The target is a DUF211 domain-containing protein from a Candidatus Bathyarchaeota archaeon, possibly just one domain of it. Its binding site is mostly helical and rich in acidic side chains, with lysines and small nonpolar residues among them.

Target sequence: MDIRIKRLVIDALKSRECSIIELSKDLCATSGTDEVNVVVTEVDAKTETIRITMLGGSINYEEVAKVVADHGATIKSIDEVNVYRLKAGLDNG

Starting nanobody: QVQLVESGGGLVQAEGSLRLSCLVSGDTISGKIMGWYRQAPGKQREFVARILSTGAIIYADSVRGRFTISKDNSKKTLYLQMGSLQPEDTAVYYCRLLSGRSYWGQGTQVTVSS

Structure prediction before any mutation:
Amino acid sequence: MDIRIKRLVIDALKSRECSIIELSKDLCATSGTDEVNVVVTEVDAKTETIRITMLGGSINYEEVAKVVADHGATIKSIDEVNVYRLKAGLDNG
Amino acid sequence: QVQLVESGGGLVQAEGSLRLSCLVSGDTISGKIMGWYRQAPGKQREFVARILSTGAIIYADSVRGRFTISKDNSKKTLYLQMGSLQPEDTAVYYCRLLSGRSYWGQGTQVTVSS
Repeated sequence: MDIRIKRLVIDALKSRECSIIELSKDLCATSGTDEVNVVVTEVDAKTETIRITMLGGSINYEEVAKVVADHGATIKSIDEVNVYRLKAGLDNG
Repeated sequence: QVQLVESGGGLVQAEGSLRLSCLVSGDTISGKIMGWYRQAPGKQREFVARILSTGAIIYADSVRGRFTISKDNSKKTLYLQMGSLQPEDTAVYYCRLLSGRSYWGQGTQVTVSS
């Protein structure tokens, strides 16, 4: 059974020095990812809250989480996950 | 302690080549994001190239096709092969390791004369 993630929405906390441009590009380069949108939703003296939206054919959460962590950001919540099943061949009859 | 030490910079004629090295101590580099950045006098530090944990590589448009980033995990060394160098490539080049935070080297000077 092949169940894959096609959409992922993450709420994360980053330091102010973390570049959302670099983070977005690095996230977009993860396996199975086609698009990435990152929005700053709250700005604090030391940190920023960001919303990361990812679309793809088979998003790899383990890779995503590692990229986020390597950039020094912390995932606070996963707010949305859309999955689908790759169907076995359909009966054409 | 994580330390990054760049080497291989120097003076080179336009159209020349250089290879930069960045030796990492105090951490592994396998599976981690590493990159090269540069800063010319009076300018902000700019991105040059980055290797992701997956092995994917991203280049700045200004260096694509002329520079090649690579790493040797066993030697804990990141490389930047620079070809077709031009005077506008003159800068201090910095190595960066992303491992929960940014670690930076001290930089190595590259000077390209016409």

Numbering runs sequentially along each chain, without an antibody scheme. All structures here are computed, and every verdict on binding is a prediction from a modeled interface, with nothing measured.

At the start, the binder's Tyr37, Arg50 and Arg96 gather around target Glu22, while its CDR1 and CDR3 loops meet target Asp70. Each variant mutates the working design, meaning the best binder so far.

## An acid in CDR3

What does Ser99→Asp do? It is predicted to be beneficial and enters the working design. Ser99 only grazes target Asp70, and its replacement puts a negative charge near that acid. Like charges normally repel, so the contacts do not explain the gain.

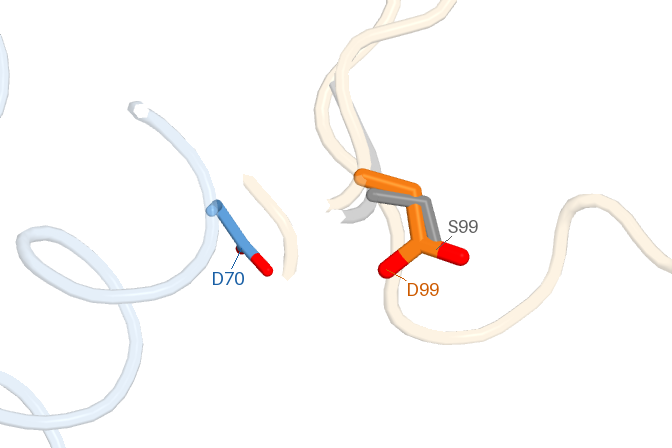
Ser99→Asp beside target Asp70, with the old side chain gray, the new one orange and the target blue. In every panel, a dashed line is a polar contact in that particular model; some don't hold up in repeat predictions, and the text doesn't count them.

## Polar side chains at 98 and 100

How does Leu98→Asn + Gly100→Arg fare in CDR3? It ranks far lower. Leu98 rests against target Asp70 and His71, whereas asparagine hardly reaches Asp70. Arg100 keeps glycine's backbone hydrogen bond to Asp70. Lost packing is a plausible cause, though the arginine may contribute.

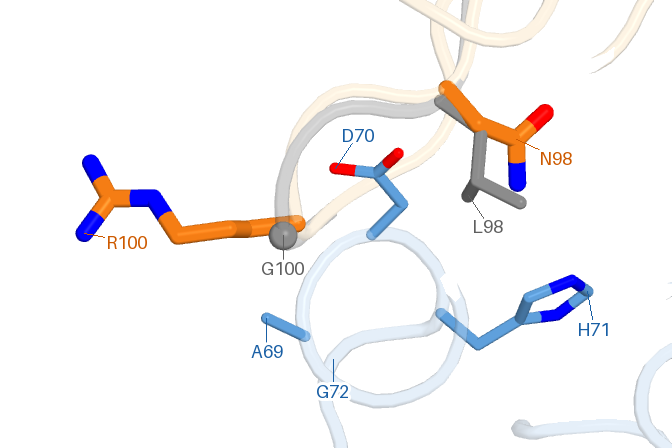
Leu98→Asn + Gly100→Arg near target Asp70 and His71.

## Moving an isoleucine

Does Ile58→Asp + Gly100→Ile help? The pair comes out far behind in the prediction, with no reliable binding pose. In CDR2, Ile58 lies against target Lys25, Asp26 and Ala29, so an acid here might repel Asp26. Isoleucine could also disturb the backbone bond between binder position 100 and target Asp70.

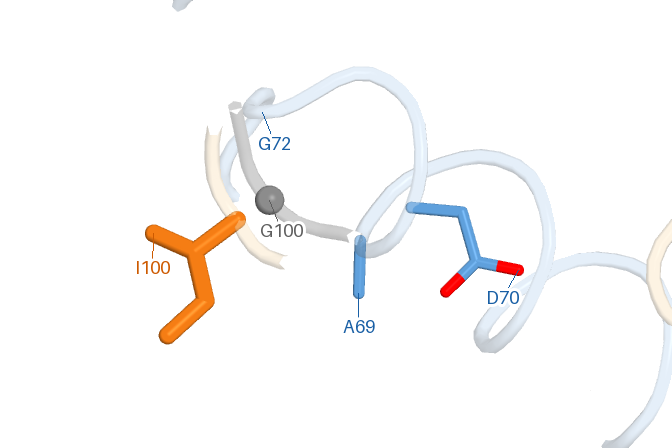
Gly100→Ile overlaid on the earlier pose, near target Ala69, Asp70 and Gly72.

## Leucine in CDR1, proline in CDR2

What about Ile33→Leu + Thr54→Pro? This variant is predicted to bind far worse and cannot be placed with confidence. Ile33 normally touches target Asp70, and Thr54 touches target Glu63. Proline may distort CDR2, but its effect cannot be separated from the leucine's.

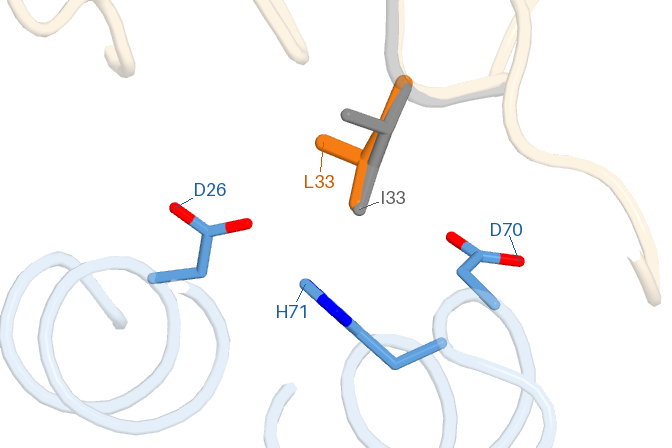
Ile33→Leu overlaid on the earlier pose, near target Asp26, Asp70 and His71.

## A longer side chain at 56

Is Ala56→Arg useful in CDR2? It ranks lower, so alanine stays. Where alanine just brushes target Ala29, arginine packs against the target's Ala29 and Thr30, hydrogen-bonds to Ser31 and the Ala29 backbone, and forms a salt bridge with Glu63. These additions do not explain the loss, though immobilizing a flexible, charged side chain may cost more than it returns.

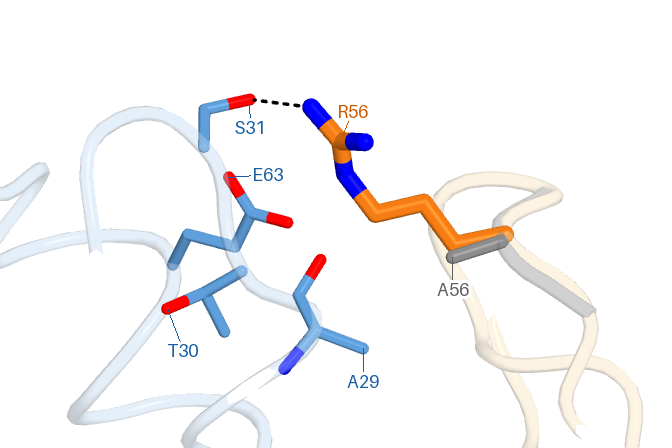
Ala56→Arg with target Ala29, Thr30, Ser31 and Glu63.

## Larger residues in CDR3

What happens with Leu98→Tyr + Gly100→Leu? The prediction is strongly deleterious, and no dependable pose emerges. Leu98 and Gly100 both meet target Asp70, with Leu98 also against His71, so enlarging them may crowd this patch.

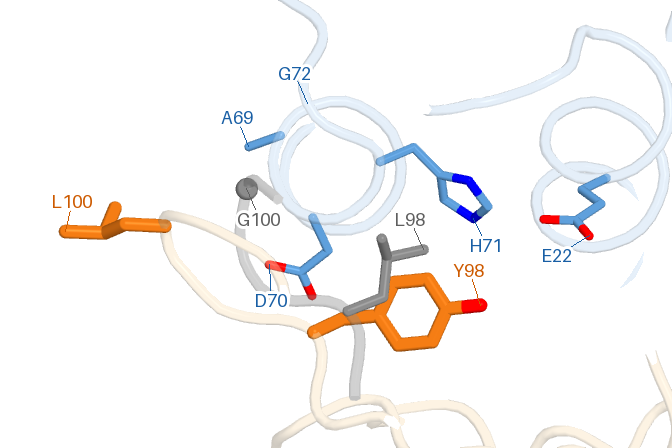
Leu98→Tyr + Gly100→Leu near target Glu22, Asp70 and His71.

## Positions 31 and 53

Where does Gly31→Leu + Ser53→Asp land? Far behind in the prediction, with its placement uncertain. In CDR1, Gly31 makes a backbone hydrogen bond to target Lys66, while Ser53 in CDR2 skims target Lys66 and Asp70. Leucine might reshape its loop, or the new acid might repel Asp70.

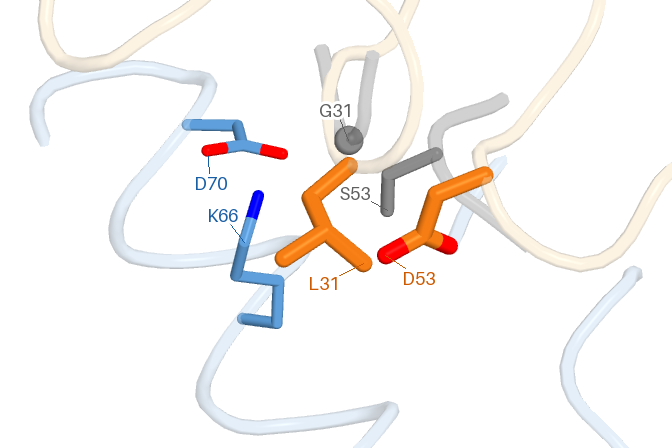
Gly31→Leu + Ser53→Asp beside target Lys66 and Asp70.

## Rings in CDR2

Can Arg50→Trp + Leu52→Pro improve the design? It ranks far lower and has no convincing pose. Arg50 forms salt bridges with target Glu22 and Asp26, and Leu52 leans on that same Asp26. Tryptophan cannot supply the charge, and proline restricts the backbone, so either could be responsible.

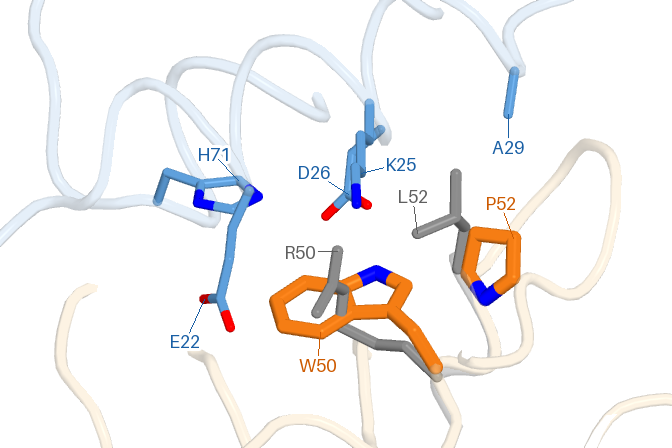
Arg50→Trp + Leu52→Pro overlaid on the earlier pose, near target Glu22, Lys25 and Asp26.

## An amide at 50

How does Arg50→Asn do alone? It is predicted to bind far worse, with no trustworthy pose. Asparagine is polar but short and neutral, which suggests that arginine's charge, reach or both matter at target Glu22 and Asp26.

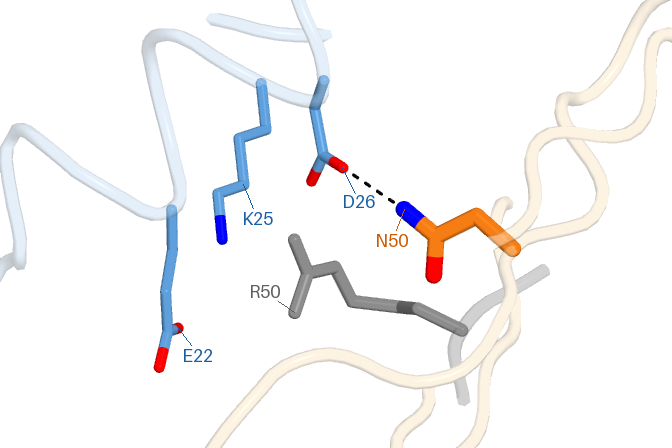
Arg50→Asn with target Glu22, Lys25 and Asp26.

## The arginines at 50 and 96

What follows from Arg50→Val + Arg96→Gln? The variant comes out far behind in the prediction, its pose unresolved. Arg96 in CDR3 joins Arg50 in pairing with target Glu22. Neutralizing both probably leaves that acid without a countercharge, although the cost at 96 is not isolated.

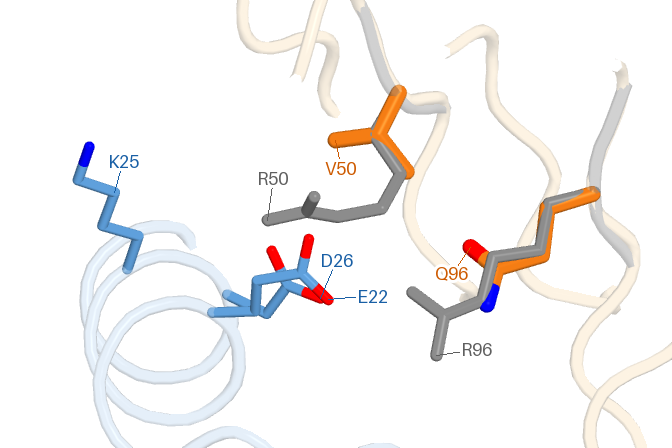
Arg50→Val + Arg96→Gln overlaid on the earlier pose, near target Glu22, Lys25 and Asp26.

## Positions 53 and 99

Does Ser53→Tyr + Asp99→Leu pay off? It ranks lower. Unlike the lightly touching serine, Tyr53 packs against target Glu63 and Lys66 and hydrogen-bonds to the Glu63 backbone. Leu99 removes the like charge near target Asp70, and binder Arg50 gains packing against target Asp26. All this looks favorable, so the contacts leave the result unexplained.

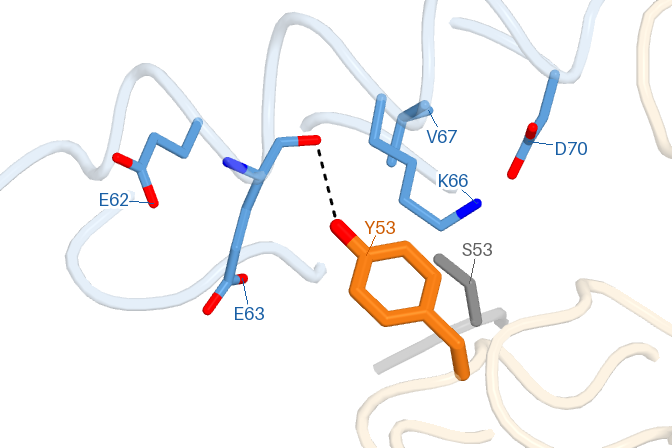
Ser53→Tyr near target Glu63, Lys66 and Asp70.

## Proline at 50

And Arg50→Pro? It is predicted to be strongly deleterious, and the binder finds no clear pose. Proline cannot form arginine's salt bridges to target Glu22 and Asp26, a shortcoming shared by tryptophan, asparagine and valine. It may also strain the backbone.

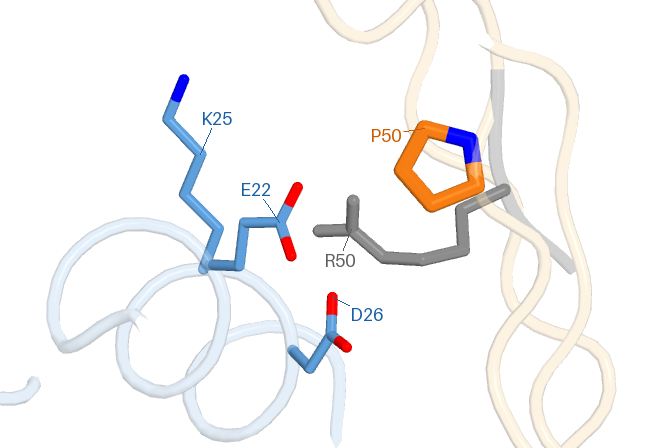
Arg50→Pro overlaid on the earlier pose, near target Glu22, Lys25 and Asp26.

## Aliphatic swaps in CDR2

What does Thr54→Val + Ile58→Leu bring? It comes out ahead in the prediction, and both mutations join the working design. Valine replaces threonine's hydroxyl with a methyl, and its packing extends from target Glu63 to Lys66 and Val67. Leu58 keeps target Lys25 and Ala29 but leaves Asp26, while binder Ala56 settles against Ala29. A better nonpolar fit is a likely reason, though neither mutation can be credited alone.

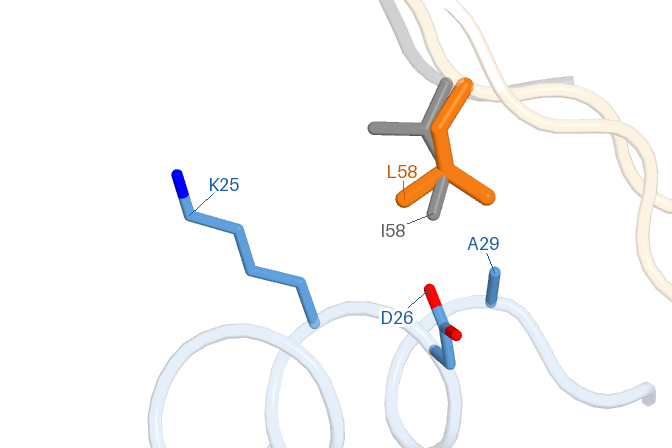
Ile58→Leu with target Lys25, Asp26 and Ala29.

## Positions 58 and 100

How does Leu58→Pro + Gly100→Asn compare? It ranks far lower, without a reliable pose. Proline may forfeit leucine's packing against target Lys25 and Ala29, and asparagine may unsettle the backbone bond to target Asp70.

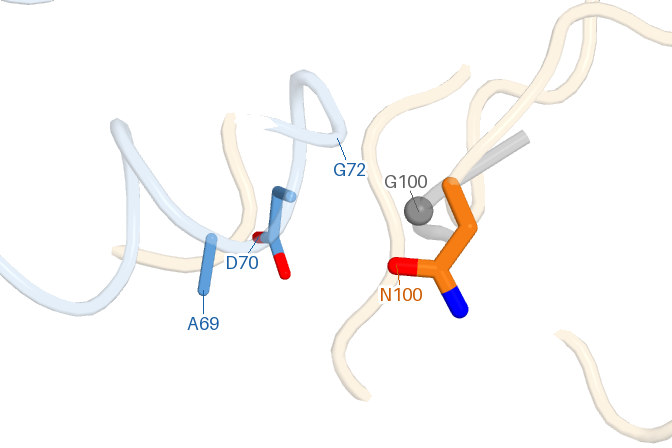
Gly100→Asn near target Ala69, Asp70 and Gly72.

## Threonine at 33, lysine at 50

What comes of Ile33→Thr + Arg50→Lys? The pair is predicted to bind better and is carried into the working design. Thr33 hydrogen-bonds to target Asp70, where isoleucine only packed. Lys50 keeps the salt bridges to target Glu22 and Asp26, shifting its packing from the former to the latter.

Elsewhere, binder Gly31 loses its bond to target Lys66, and binder Leu58 leaves target Lys25. Giving Asp70 a polar partner while preserving the charge at 50 may outweigh those losses, but the mutations are only seen together.

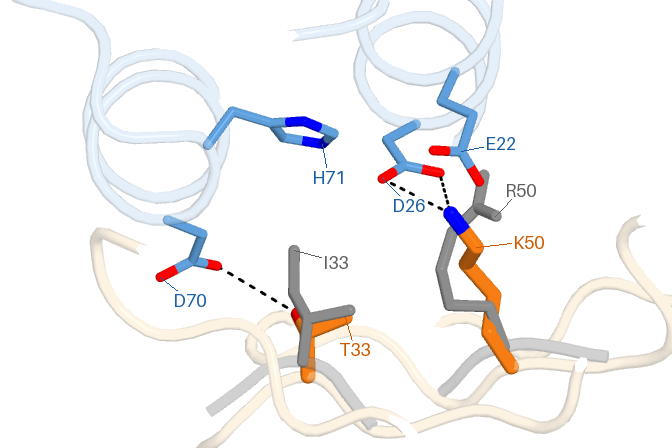
Ile33→Thr + Arg50→Lys with target Glu22, Asp26, Asp70 and His71.

## A methyl at 100

What is the effect of Gly100→Ala? It is predicted to be about neutral, and the working design keeps glycine. The backbone-to-backbone hydrogen bond with target Asp70 survives. Glycine therefore seems dispensable here, at least when its replacement is small.

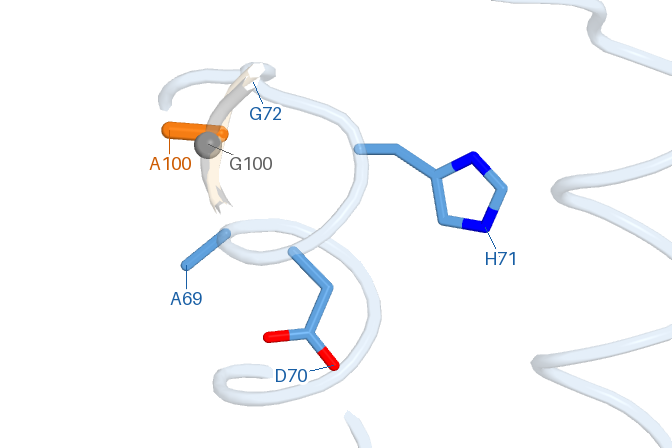
Gly100→Ala near target Ala69, Asp70, His71 and Gly72.

## Tryptophan at 54

Does Val54→Trp suit CDR2? It comes out far behind in the prediction. Tryptophan retains target Glu63 and Val67 and trades Lys66 for Thr30. Meanwhile, binder Lys50 loses its salt bridge to target Glu22, and binder Ser53 loses a hydrogen bond to target Asp70. The large ring may nudge the whole binder out of position.

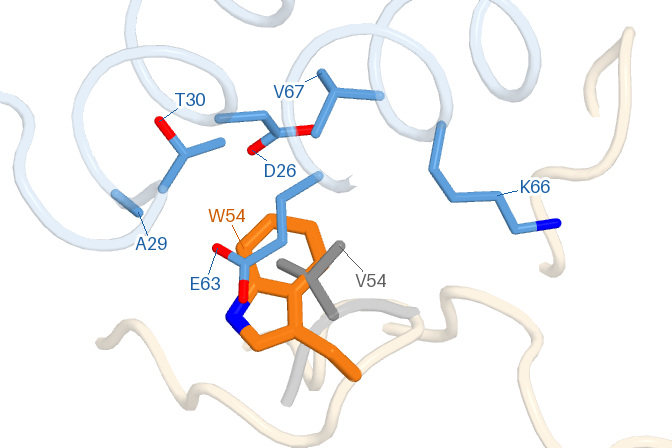
Val54→Trp among target Thr30, Glu63, Lys66 and Val67.

## Tyrosine at 98

How does Leu98→Tyr fare by itself? It is predicted to bind far worse. Tyrosine still lies against target Asp70 and His71, but binder Lys50 loses its bridge to target Glu22, and binder Asp99 is no longer close to Asp70. Again, added bulk seems to disturb contacts elsewhere.

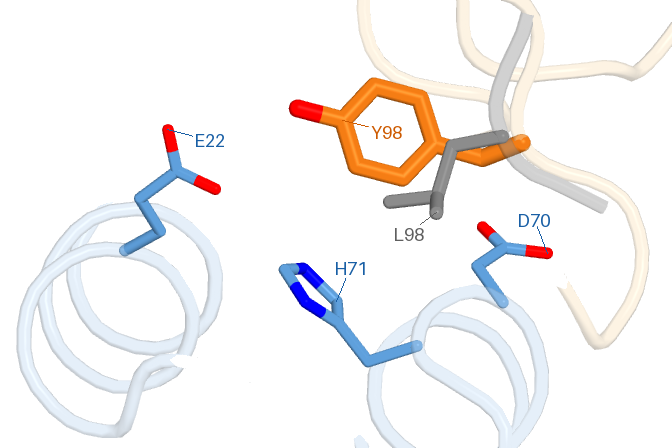
Leu98→Tyr with target Glu22, Asp70 and His71.

## The glycines at 31 and 100

Where does Gly31→His + Gly100→Asp rank? Far lower, with no well-defined pose. Gly31 by now only brushes target Lys66, while Gly100 bonds to the backbone of target Asp70. Aspartate could repel that acid, or histidine could alter CDR1.

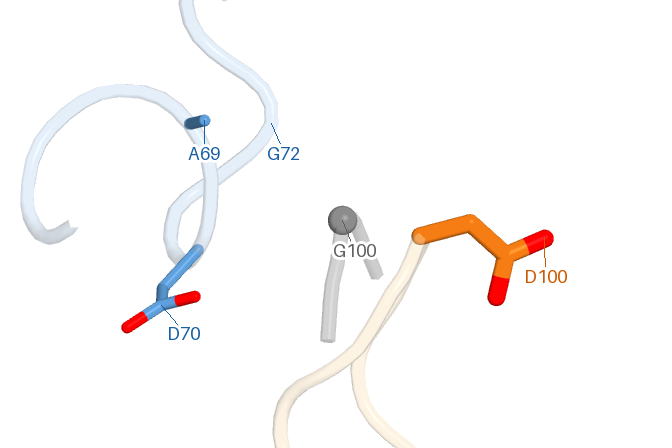
Gly100→Asp overlaid on the earlier pose, near target Ala69, Asp70 and Gly72.

## What this target wants

The best design carries Ile33→Thr + Arg50→Lys + Thr54→Val + Ile58→Leu + Ser99→Asp. It ranks far higher than the start, and its interface is predicted with confidence.

Final sequence: QVQLVESGGGLVQAEGSLRLSCLVSGDTISGKTMGWYRQAPGKQREFVAKILSVGAILYADSVRGRFTISKDNSKKTLYLQMGSLQPEDTAVYYCRLLDGRSYWGQGTQVTVSS

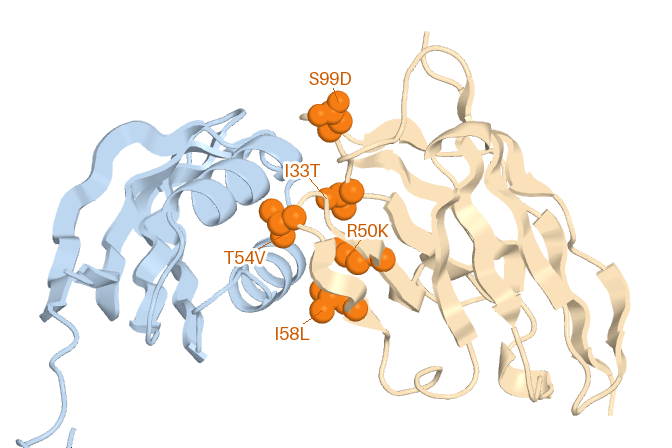
The final complex, with the target pale blue, the binder pale orange and side chains that differ from the start as orange spheres.

The predictions favor positive charge facing target Glu22 and Asp26. That means lysine or arginine at binder position 50, supported by the binder's Arg96, framework Tyr37 and Leu52. Around target Asp70, the favored design offers small hydrogen-bond donors at binder positions 33 and 53 and a backbone bond from glycine or alanine at 100. Aspartate at 99 is also favored, for unclear reasons.

For packing, the predictions prefer modest aliphatic side chains: Val54 against target Glu63, Lys66 and Val67, Leu58 against target Ala29, and Leu98 against target Asp70 and His71. They disfavor a neutral residue at 50, tryptophan at 54, arginine at 56 and tyrosine at 98. New prolines and residues larger than alanine at 100 appear only in variants that rank far lower, though nearly always alongside another mutation. Overall, the predictions favor side chains that fit their own patch while leaving the salt bridges intact.